The target is ribosome-binding factor A from Desulfurobacteriaceae.

Target sequence: MRERRRERLKSLLIRELSDILRIEIDLPDNAFVTIHDVHLSKDGSKVTVFISALKKEDAIKAVEILNKATGYIHHILGKRLKLKVVPRPEFVISPGDLL

Starting nanobody, numbered sequentially rather than by an antibody scheme: EVQLVESGGGLVQPGGSLTLSCAASGSISSFDAMAWYRQAPGKKRELVAGIYWNGVEVYMDSVKGRFTISRDNAKNSVYLQMNSLRAEDTAVYYCTAVDYVVPSASLEPYWGQGTLVTVSS

The two are predicted to dock like this:
Amino acid sequence: MRERRRERLKSLLIRELSDILRIEIDLPDNAFVTIHDVHLSKDGSKVTVFISALKKEDAIKAVEILNKATGYIHHILGKRLKLKVVPRPEFVISPGDLL
Amino acid sequence: EVQLVESGGGLVQPGGSLTLSCAASGSISSFDAMAWYRQAPGKKRELVAGIYWNGVEVYMDSVKGRFTISRDNAKNSVYLQMNSLRAEDTAVYYCTAVDYVVPSASLEPYWGQGTLVTVSS
Repeated sequence: MRERRRERLKSLLIRELSDILRIEIDLPDNAFVTIHDVHLSKDGSKVTVFISALKKEDAIKAVEILNKATGYIHHILGKRLKLKVVPRPEFVISPGDLL
Repeated sequence: EVQLVESGGGLVQPGGSLTLSCAASGSISSFDAMAWYRQAPGKKRELVAGIYWNGVEVYMDSVKGRFTISRDNAKNSVYLQMNSLRAEDTAVYYCTAVDYVVPSASLEPYWGQGTLVTVSS
């Protein structure tokens, strides 16, 4: 995948996944869960989603919830995007919140 | 309880290479992430590189292209290959492991004792 195309896809994924997390997933509003960044695999089949929250505890809880909902999120993402290969999300705590 | 032991630090000239190793007392395949942090004298501890459970690697900007993190689940070890070393890389390097599945309220990562890397002419 060319670098310009990957960067546009990355931006699209951040926007679409952010909307899905806000609208379709029951996360606490006061946790302020956000997507810090994404990492798309070389073949585009997977996307690692870096999650931040106001508190580390809330980021940990959000990542747990989101990883249990991966199939549902992947399904919704597929309906929203006109992609031949829709990346399957995997959620992790963003690097700045690891500690 | 998991213990992490770093090794491989030492004195090296600018442009040189070192490999840091971090051996865990137990399986590393269950950790959410493992990472290398460093602390130079008078500086705050900073993330150098990390590797998540799904194999995704992250790097601070100043080490991208020079450092490579890797892990070997069979040896319960994480490595940091450091190439093209610079004076500003001089620091104590710490291995850390994060396991958020543990029900402990501390949410504290496991830390190693540190290994000193000195880059000097």

Every structure and effect on binding described here is computed, not measured.

The first variant combines p.Ala33Gln, p.Asn54Arg, p.Val98Glu and p.Pro109Gln. In the starting binder, Ala33 and Val98 graze target Leu98, Asn54 hydrogen-bonds to target Thr48 and Glu90, and Pro109 rests on target Leu99. The variant is predicted to bind much more weakly, so the starting design remains the baseline. No reliable binding mode emerges. Polar groups probably suit the two leucines poorly, but no single mutation can be blamed.

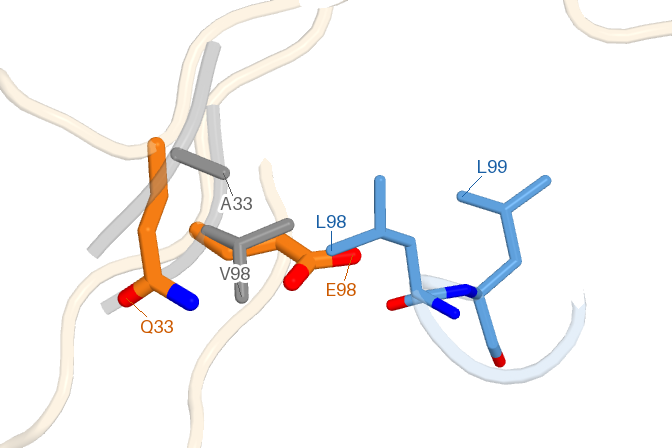
Mutations p.Ala33Gln and p.Val98Glu are overlaid on the baseline pose near target Leu98 and Leu99, with old side chains gray, new ones orange and target residues blue. Only one of the repeated predictions is pictured each time, with dashes for its possible hydrogen bonds; the discussion ignores those that don't recur across predictions.

The mutation p.Val101Asn changes a CDR3 residue that has no persistent contact with the target. The result is a better predicted binder and becomes the baseline. Binder Asn101 makes no lasting contact either, so the contacts do not explain the gain.

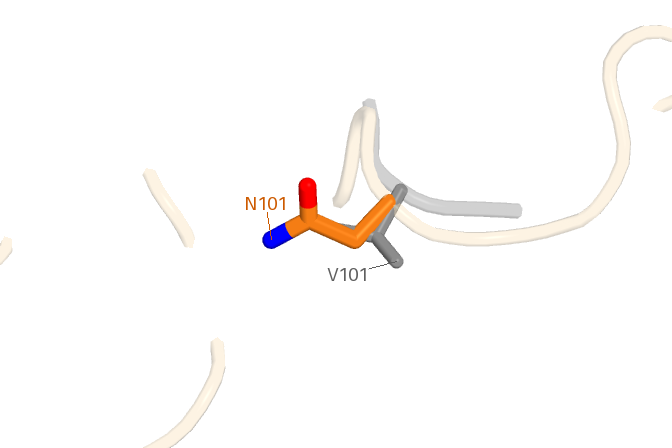
The p.Val101Asn site is shown, with no target residue near enough to draw.

Next door, p.Val102Tyr replaces another valine without a steady partner. It is predicted to be neutral and is not kept. The tyrosine also fails to engage the target, which may be why its extra bulk matters little.

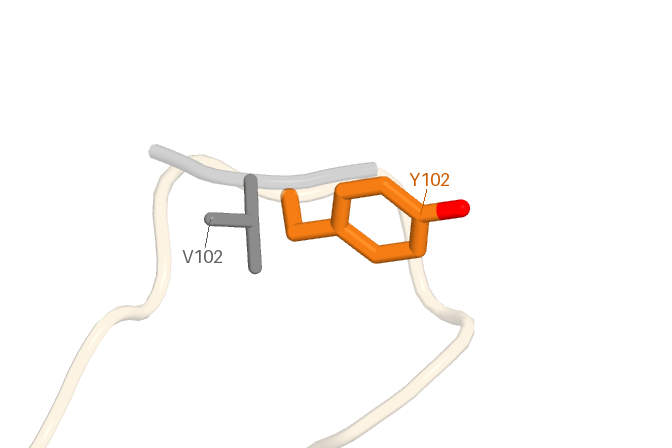
Mutation p.Val102Tyr appears with no target residue in drawing range.

In CDR2, p.Val56Arg replaces a valine lying against His39 and Thr48 on the target's strands. The change is predicted to be severely damaging and is discarded. The complex cannot be modelled with confidence, perhaps because a long, charged side chain does not fit where compact valine sat.

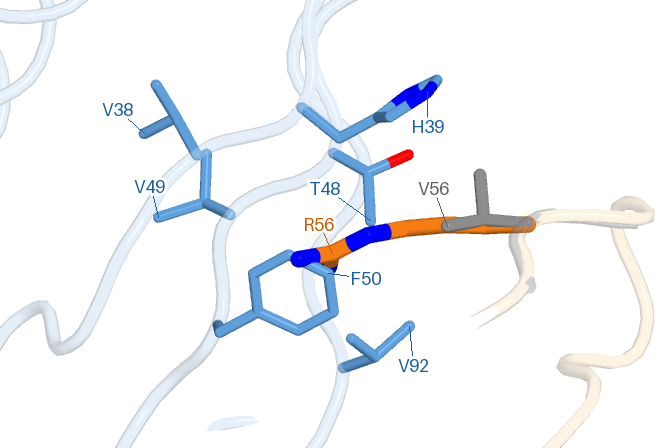
Mutation p.Val56Arg is overlaid on the baseline pose beside target His39, Thr48 and Phe50.

The next variant pairs p.Tyr52Lys with p.Trp53Tyr. Binder Tyr52 lies against target Phe50 and Val92 and hydrogen-bonds to the backbone of target Ile93, while binder Trp53 covers target Glu90 and Val92. The pair is far inferior by the score and is dropped. It yields no dependable pose. Losing the ring at position 52 is a plausible cause, although the two mutations are not separated here.

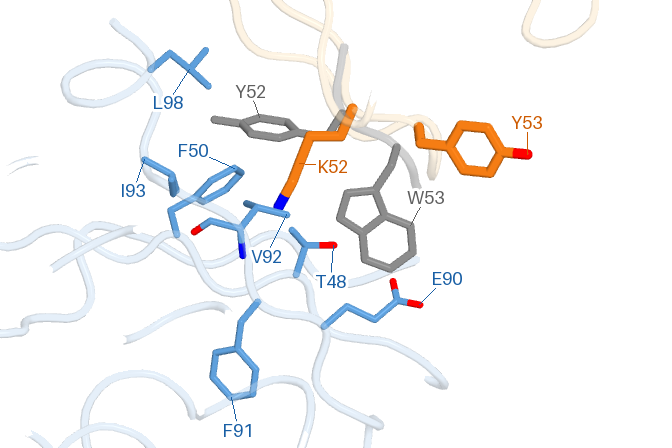
Mutations p.Tyr52Lys and p.Trp53Tyr are placed on the baseline pose near target Phe50, Glu90, Val92 and Ile93.

Another pair, p.Tyr52Leu and p.Leu107Ser, alters the same tyrosine and a CDR3 leucine whose backbone hydrogen-bonds to target Lys56. This is a much poorer predicted binder, and the baseline stands. Again the binding mode is uncertain. Leucine is hydrophobic but lacks tyrosine's ring and hydroxyl, so hydrophobicity alone may not suffice at position 52, though the serine could also contribute.

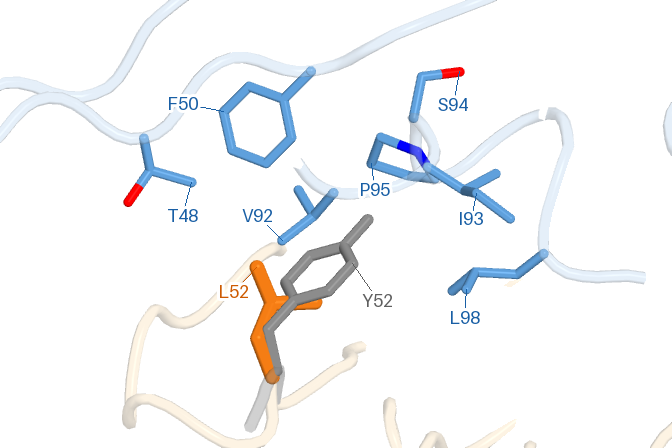
Mutation p.Tyr52Leu is overlaid on the baseline pose among target Phe50, Val92 and Ile93.

With p.Val98Ile, a binder valine that only brushes target Leu98 grows by one carbon. The mutation is predicted to be tolerated, without clear benefit, and is not adopted. Isoleucine now packs against that leucine, but the added contact seems too small to matter alone.

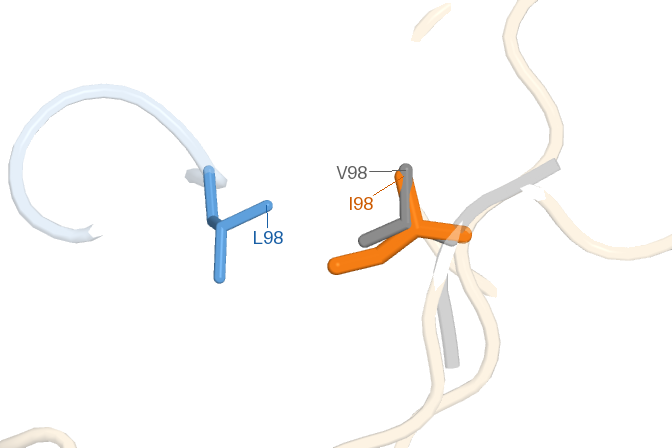
Mutation p.Val98Ile is shown beside target Leu98.

The mutation p.Asn54Thr alters the CDR2 residue that hydrogen-bonds to target Thr48 and Glu90. The variant is predicted to bind more weakly and is set aside. Threonine keeps the bond to Thr48 but merely rests against Glu90, suggesting that asparagine's longer amide is better able to bridge both.

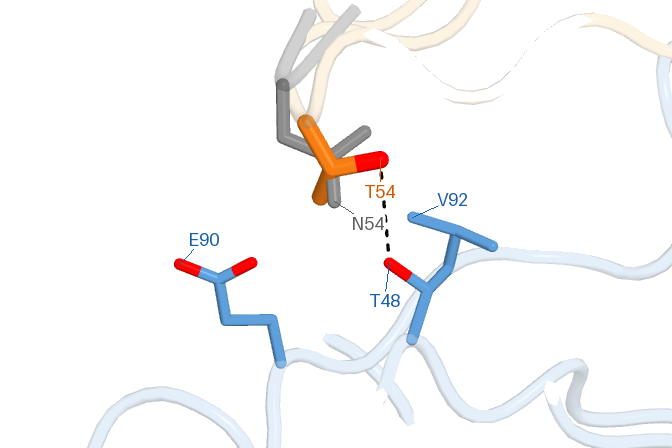
Mutation p.Asn54Thr is shown with target Thr48, Glu90 and Val92.

In CDR3, p.Leu107Tyr and p.Pro109Ala replace the leucine bonded through its backbone to target Lys56 and the proline resting on target Leu99. Together they are predicted to be advantageous, and both enter the baseline. Binder Tyr107 hydrogen-bonds to target Lys56 and packs against it and Leu99, which binder Ala109 only grazes. Binder Ala105 also settles against target Glu57 and Lys61. The gain may reflect better seating of the loop along the target's helix.

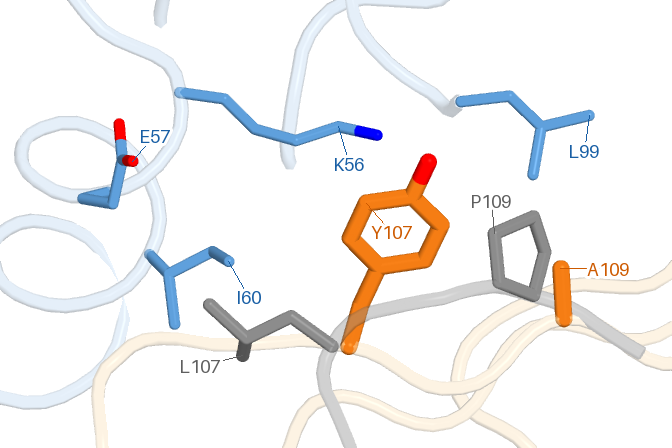
Mutations p.Leu107Tyr and p.Pro109Ala are shown with target Lys56, Glu57, Ile60 and Leu99.

The following variant carries p.Tyr52Phe, p.Asn54Glu, p.Tyr100Asn and p.Ser106Gly. Binder Tyr52 and Asn54 make the hydrogen bonds already described. Binder Tyr100 contacts target Ile60 and Ile93 and bonds to the backbone of target Leu98, while binder Ser106 skims Ile60. Predicted binding is far weaker, and the variant is rejected. No credible pose is found. Several hydrogen bonds are put at risk together, and the new glutamate may repel target Glu90.

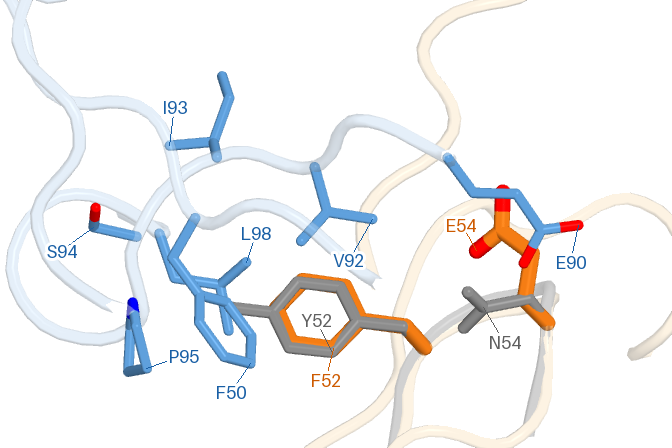
Mutations p.Tyr52Phe and p.Asn54Glu are placed on the baseline pose near target Phe50, Glu90 and Ile93.

Next come p.Phe31Tyr, p.Trp53Lys, p.Val98Ile and p.Tyr107Leu. In the binder, Phe31 has no steady partner, Trp53 covers target Glu90 and Val92, Val98 now meets target Leu99, and Tyr107 engages target Lys56 and Leu99. The variant is about equal by the score, leaving the baseline unchanged. Binder Tyr31 and Lys53 make no lasting contact, Ile98 meets target Leu98, and binder Leu107 touches the target only lightly. Binder Tyr100 switches its backbone partner from target Leu98 to Ile93. Gains and losses may cancel.

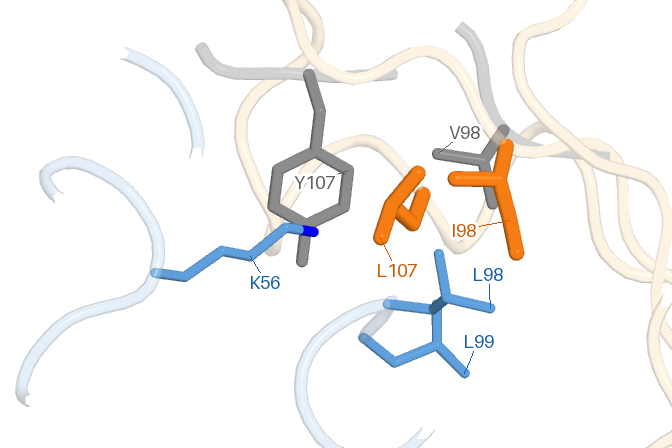
Mutations p.Tyr107Leu and p.Val98Ile are shown near target Lys56, Leu98 and Leu99, with the old binder overlaid on the new pose.

On its own, p.Tyr100Asn removes the ring that contacts target Ile60 and Ile93, from a residue bonded to the backbone of target Leu98. It is predicted to be highly damaging and is not kept. Asparagine retains only the Ile60 contact, and binder Ala105 loses target Glu57. A short polar side chain probably cannot span this hydrophobic patch.

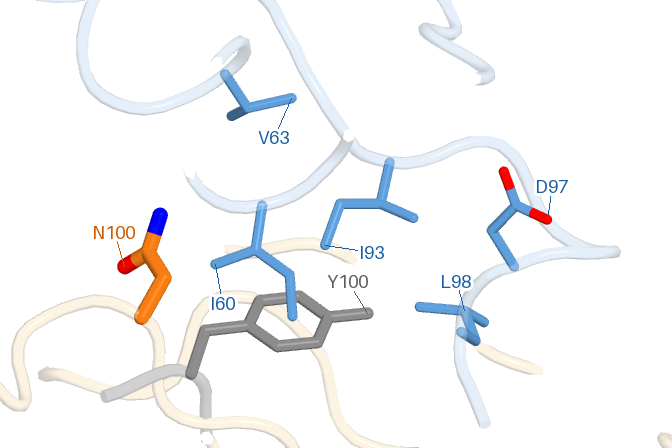
Mutation p.Tyr100Asn is shown among target Ile60, Ile93 and Leu98.

The mutation p.Asp99Lys reverses the charge of a CDR3 residue with no stable target contact. This variant is predicted to bind more tightly and becomes the baseline. The lysine finds no steady partner, and binder Ala33 loses its packing against target Leu98, so the contacts leave the improvement unexplained.

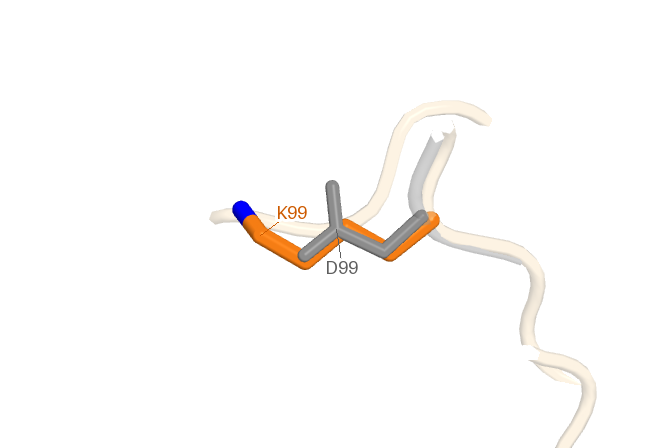
The p.Asp99Lys site is shown, with no target residue close enough to include.

With p.Trp53Asn, a small amide replaces the large ring over target Glu90 and Val92. The change is predicted to be tolerated but brings no gain and is not retained. Binder Asn53 has no steady contact, while its neighbor Asn54 gains packing against target Glu90 and binder Tyr52 loses packing against target Ile93. The tryptophan appears dispensable, which points toward position 52 as the cause when both residues were changed.

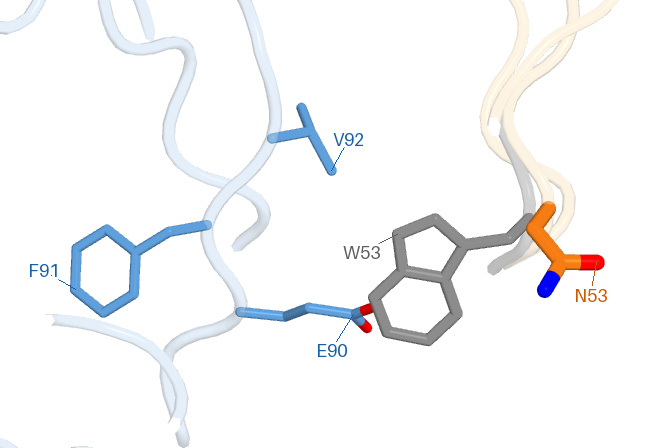
Mutation p.Trp53Asn is shown beside target Glu90, Phe91 and Val92.

Another variant joins p.Ala33Val, p.Val98Ile, p.Val102Tyr and p.Tyr107Leu. In the baseline, Ala33 grazes target Leu98, Val98 meets target Leu99, Val102 now reaches target Glu64, and Tyr107 lies against target Lys56 and Leu99. The combination is superior by the score, and all four are carried forward. Binder Val33 packs against target Leu98, binder Ile98 and Leu107 against both target Leu98 and Leu99, and binder Tyr102 against target Ile60 and Glu64. Leu107 also reaches Ile60. Binder Tyr37 and Tyr100 gain hydrogen bonds to the backbones of target Leu99 and Ile93, respectively. Fuller hydrophobic enclosure of the target's terminal leucines is a likely reason, though no single mutation can be credited.

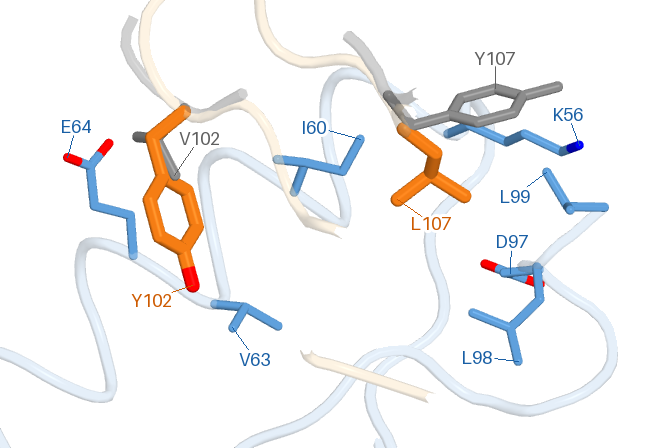
Mutations p.Tyr107Leu and p.Val102Tyr are shown with target Ile60, Glu64, Leu98 and Leu99.

The pair p.Ile98Phe and p.Tyr100Phe changes the isoleucine touching target Leu98 and Leu99 and the tyrosine that contacts target Val63 and Ile93 and bonds to the latter's backbone. It gives a poorer predicted binder and is dropped. Binder Phe98 keeps both leucine contacts, while Phe100 meets target Ile93 and Leu98 without a hydrogen bond. Binder Tyr37 loses its bond too, and Leu107 loses target Ile60 and Leu99. The missing hydroxyl, crowding at position 98, or both may be responsible.

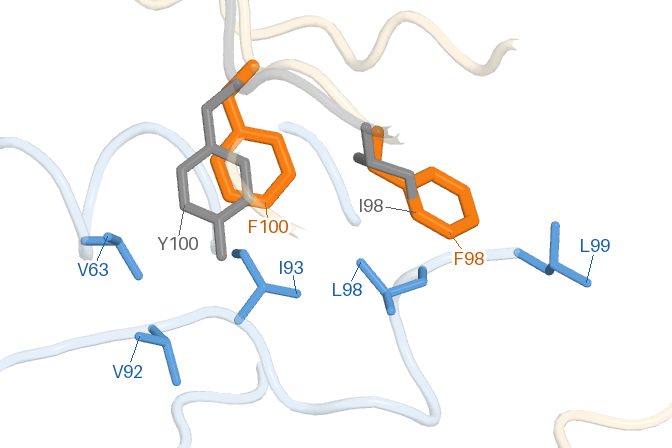
Mutations p.Tyr100Phe and p.Ile98Phe are shown with target Val63, Ile93, Leu98 and Leu99.

The best design overall carries p.Ala33Val, p.Val98Ile, p.Asp99Lys, p.Val101Asn, p.Val102Tyr and p.Pro109Ala, with position 107 restored to leucine. It is a far better predicted binder than the starting nanobody, and its interface is modelled with confidence.

Final sequence: EVQLVESGGGLVQPGGSLTLSCAASGSISSFDVMAWYRQAPGKKRELVAGIYWNGVEVYMDSVKGRFTISRDNAKNSVYLQMNSLRAEDTAVYYCTAIKYNYPSASLEAYWGQGTLVTVSS

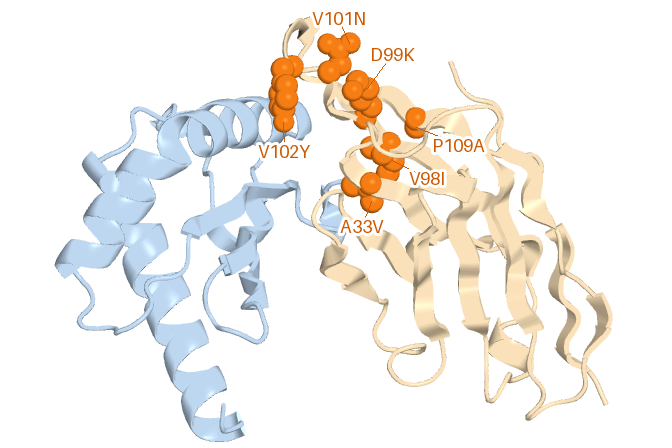
The final complex shows the target in pale blue, the binder in pale orange and side chains that differ from the start as orange spheres.

Against the target's strands, the predictions favor a binder with tyrosine at 52 for packing and a backbone hydrogen bond, asparagine at 54 to bridge target Thr48 and Glu90, and compact valine at 56. Position 53 is permissive. In CDR3 they favor tyrosine at 100, lying between target Val63 and Ile93, with binder Tyr102 and Ala105 along the target's helix. Target Leu98 and Leu99 are best served by aliphatic side chains at binder positions 33, 98, 107 and 109, taken as a group and backed by framework Tyr37 and Trp111. Binder Lys99 and Asn101 are favored without any steady contact. The predictions argue against arginine at 56, threonine at 54, asparagine at 100 and, less certainly, against replacing Tyr52 or bringing polar side chains or a bulkier residue 98 up to the target's terminal leucines.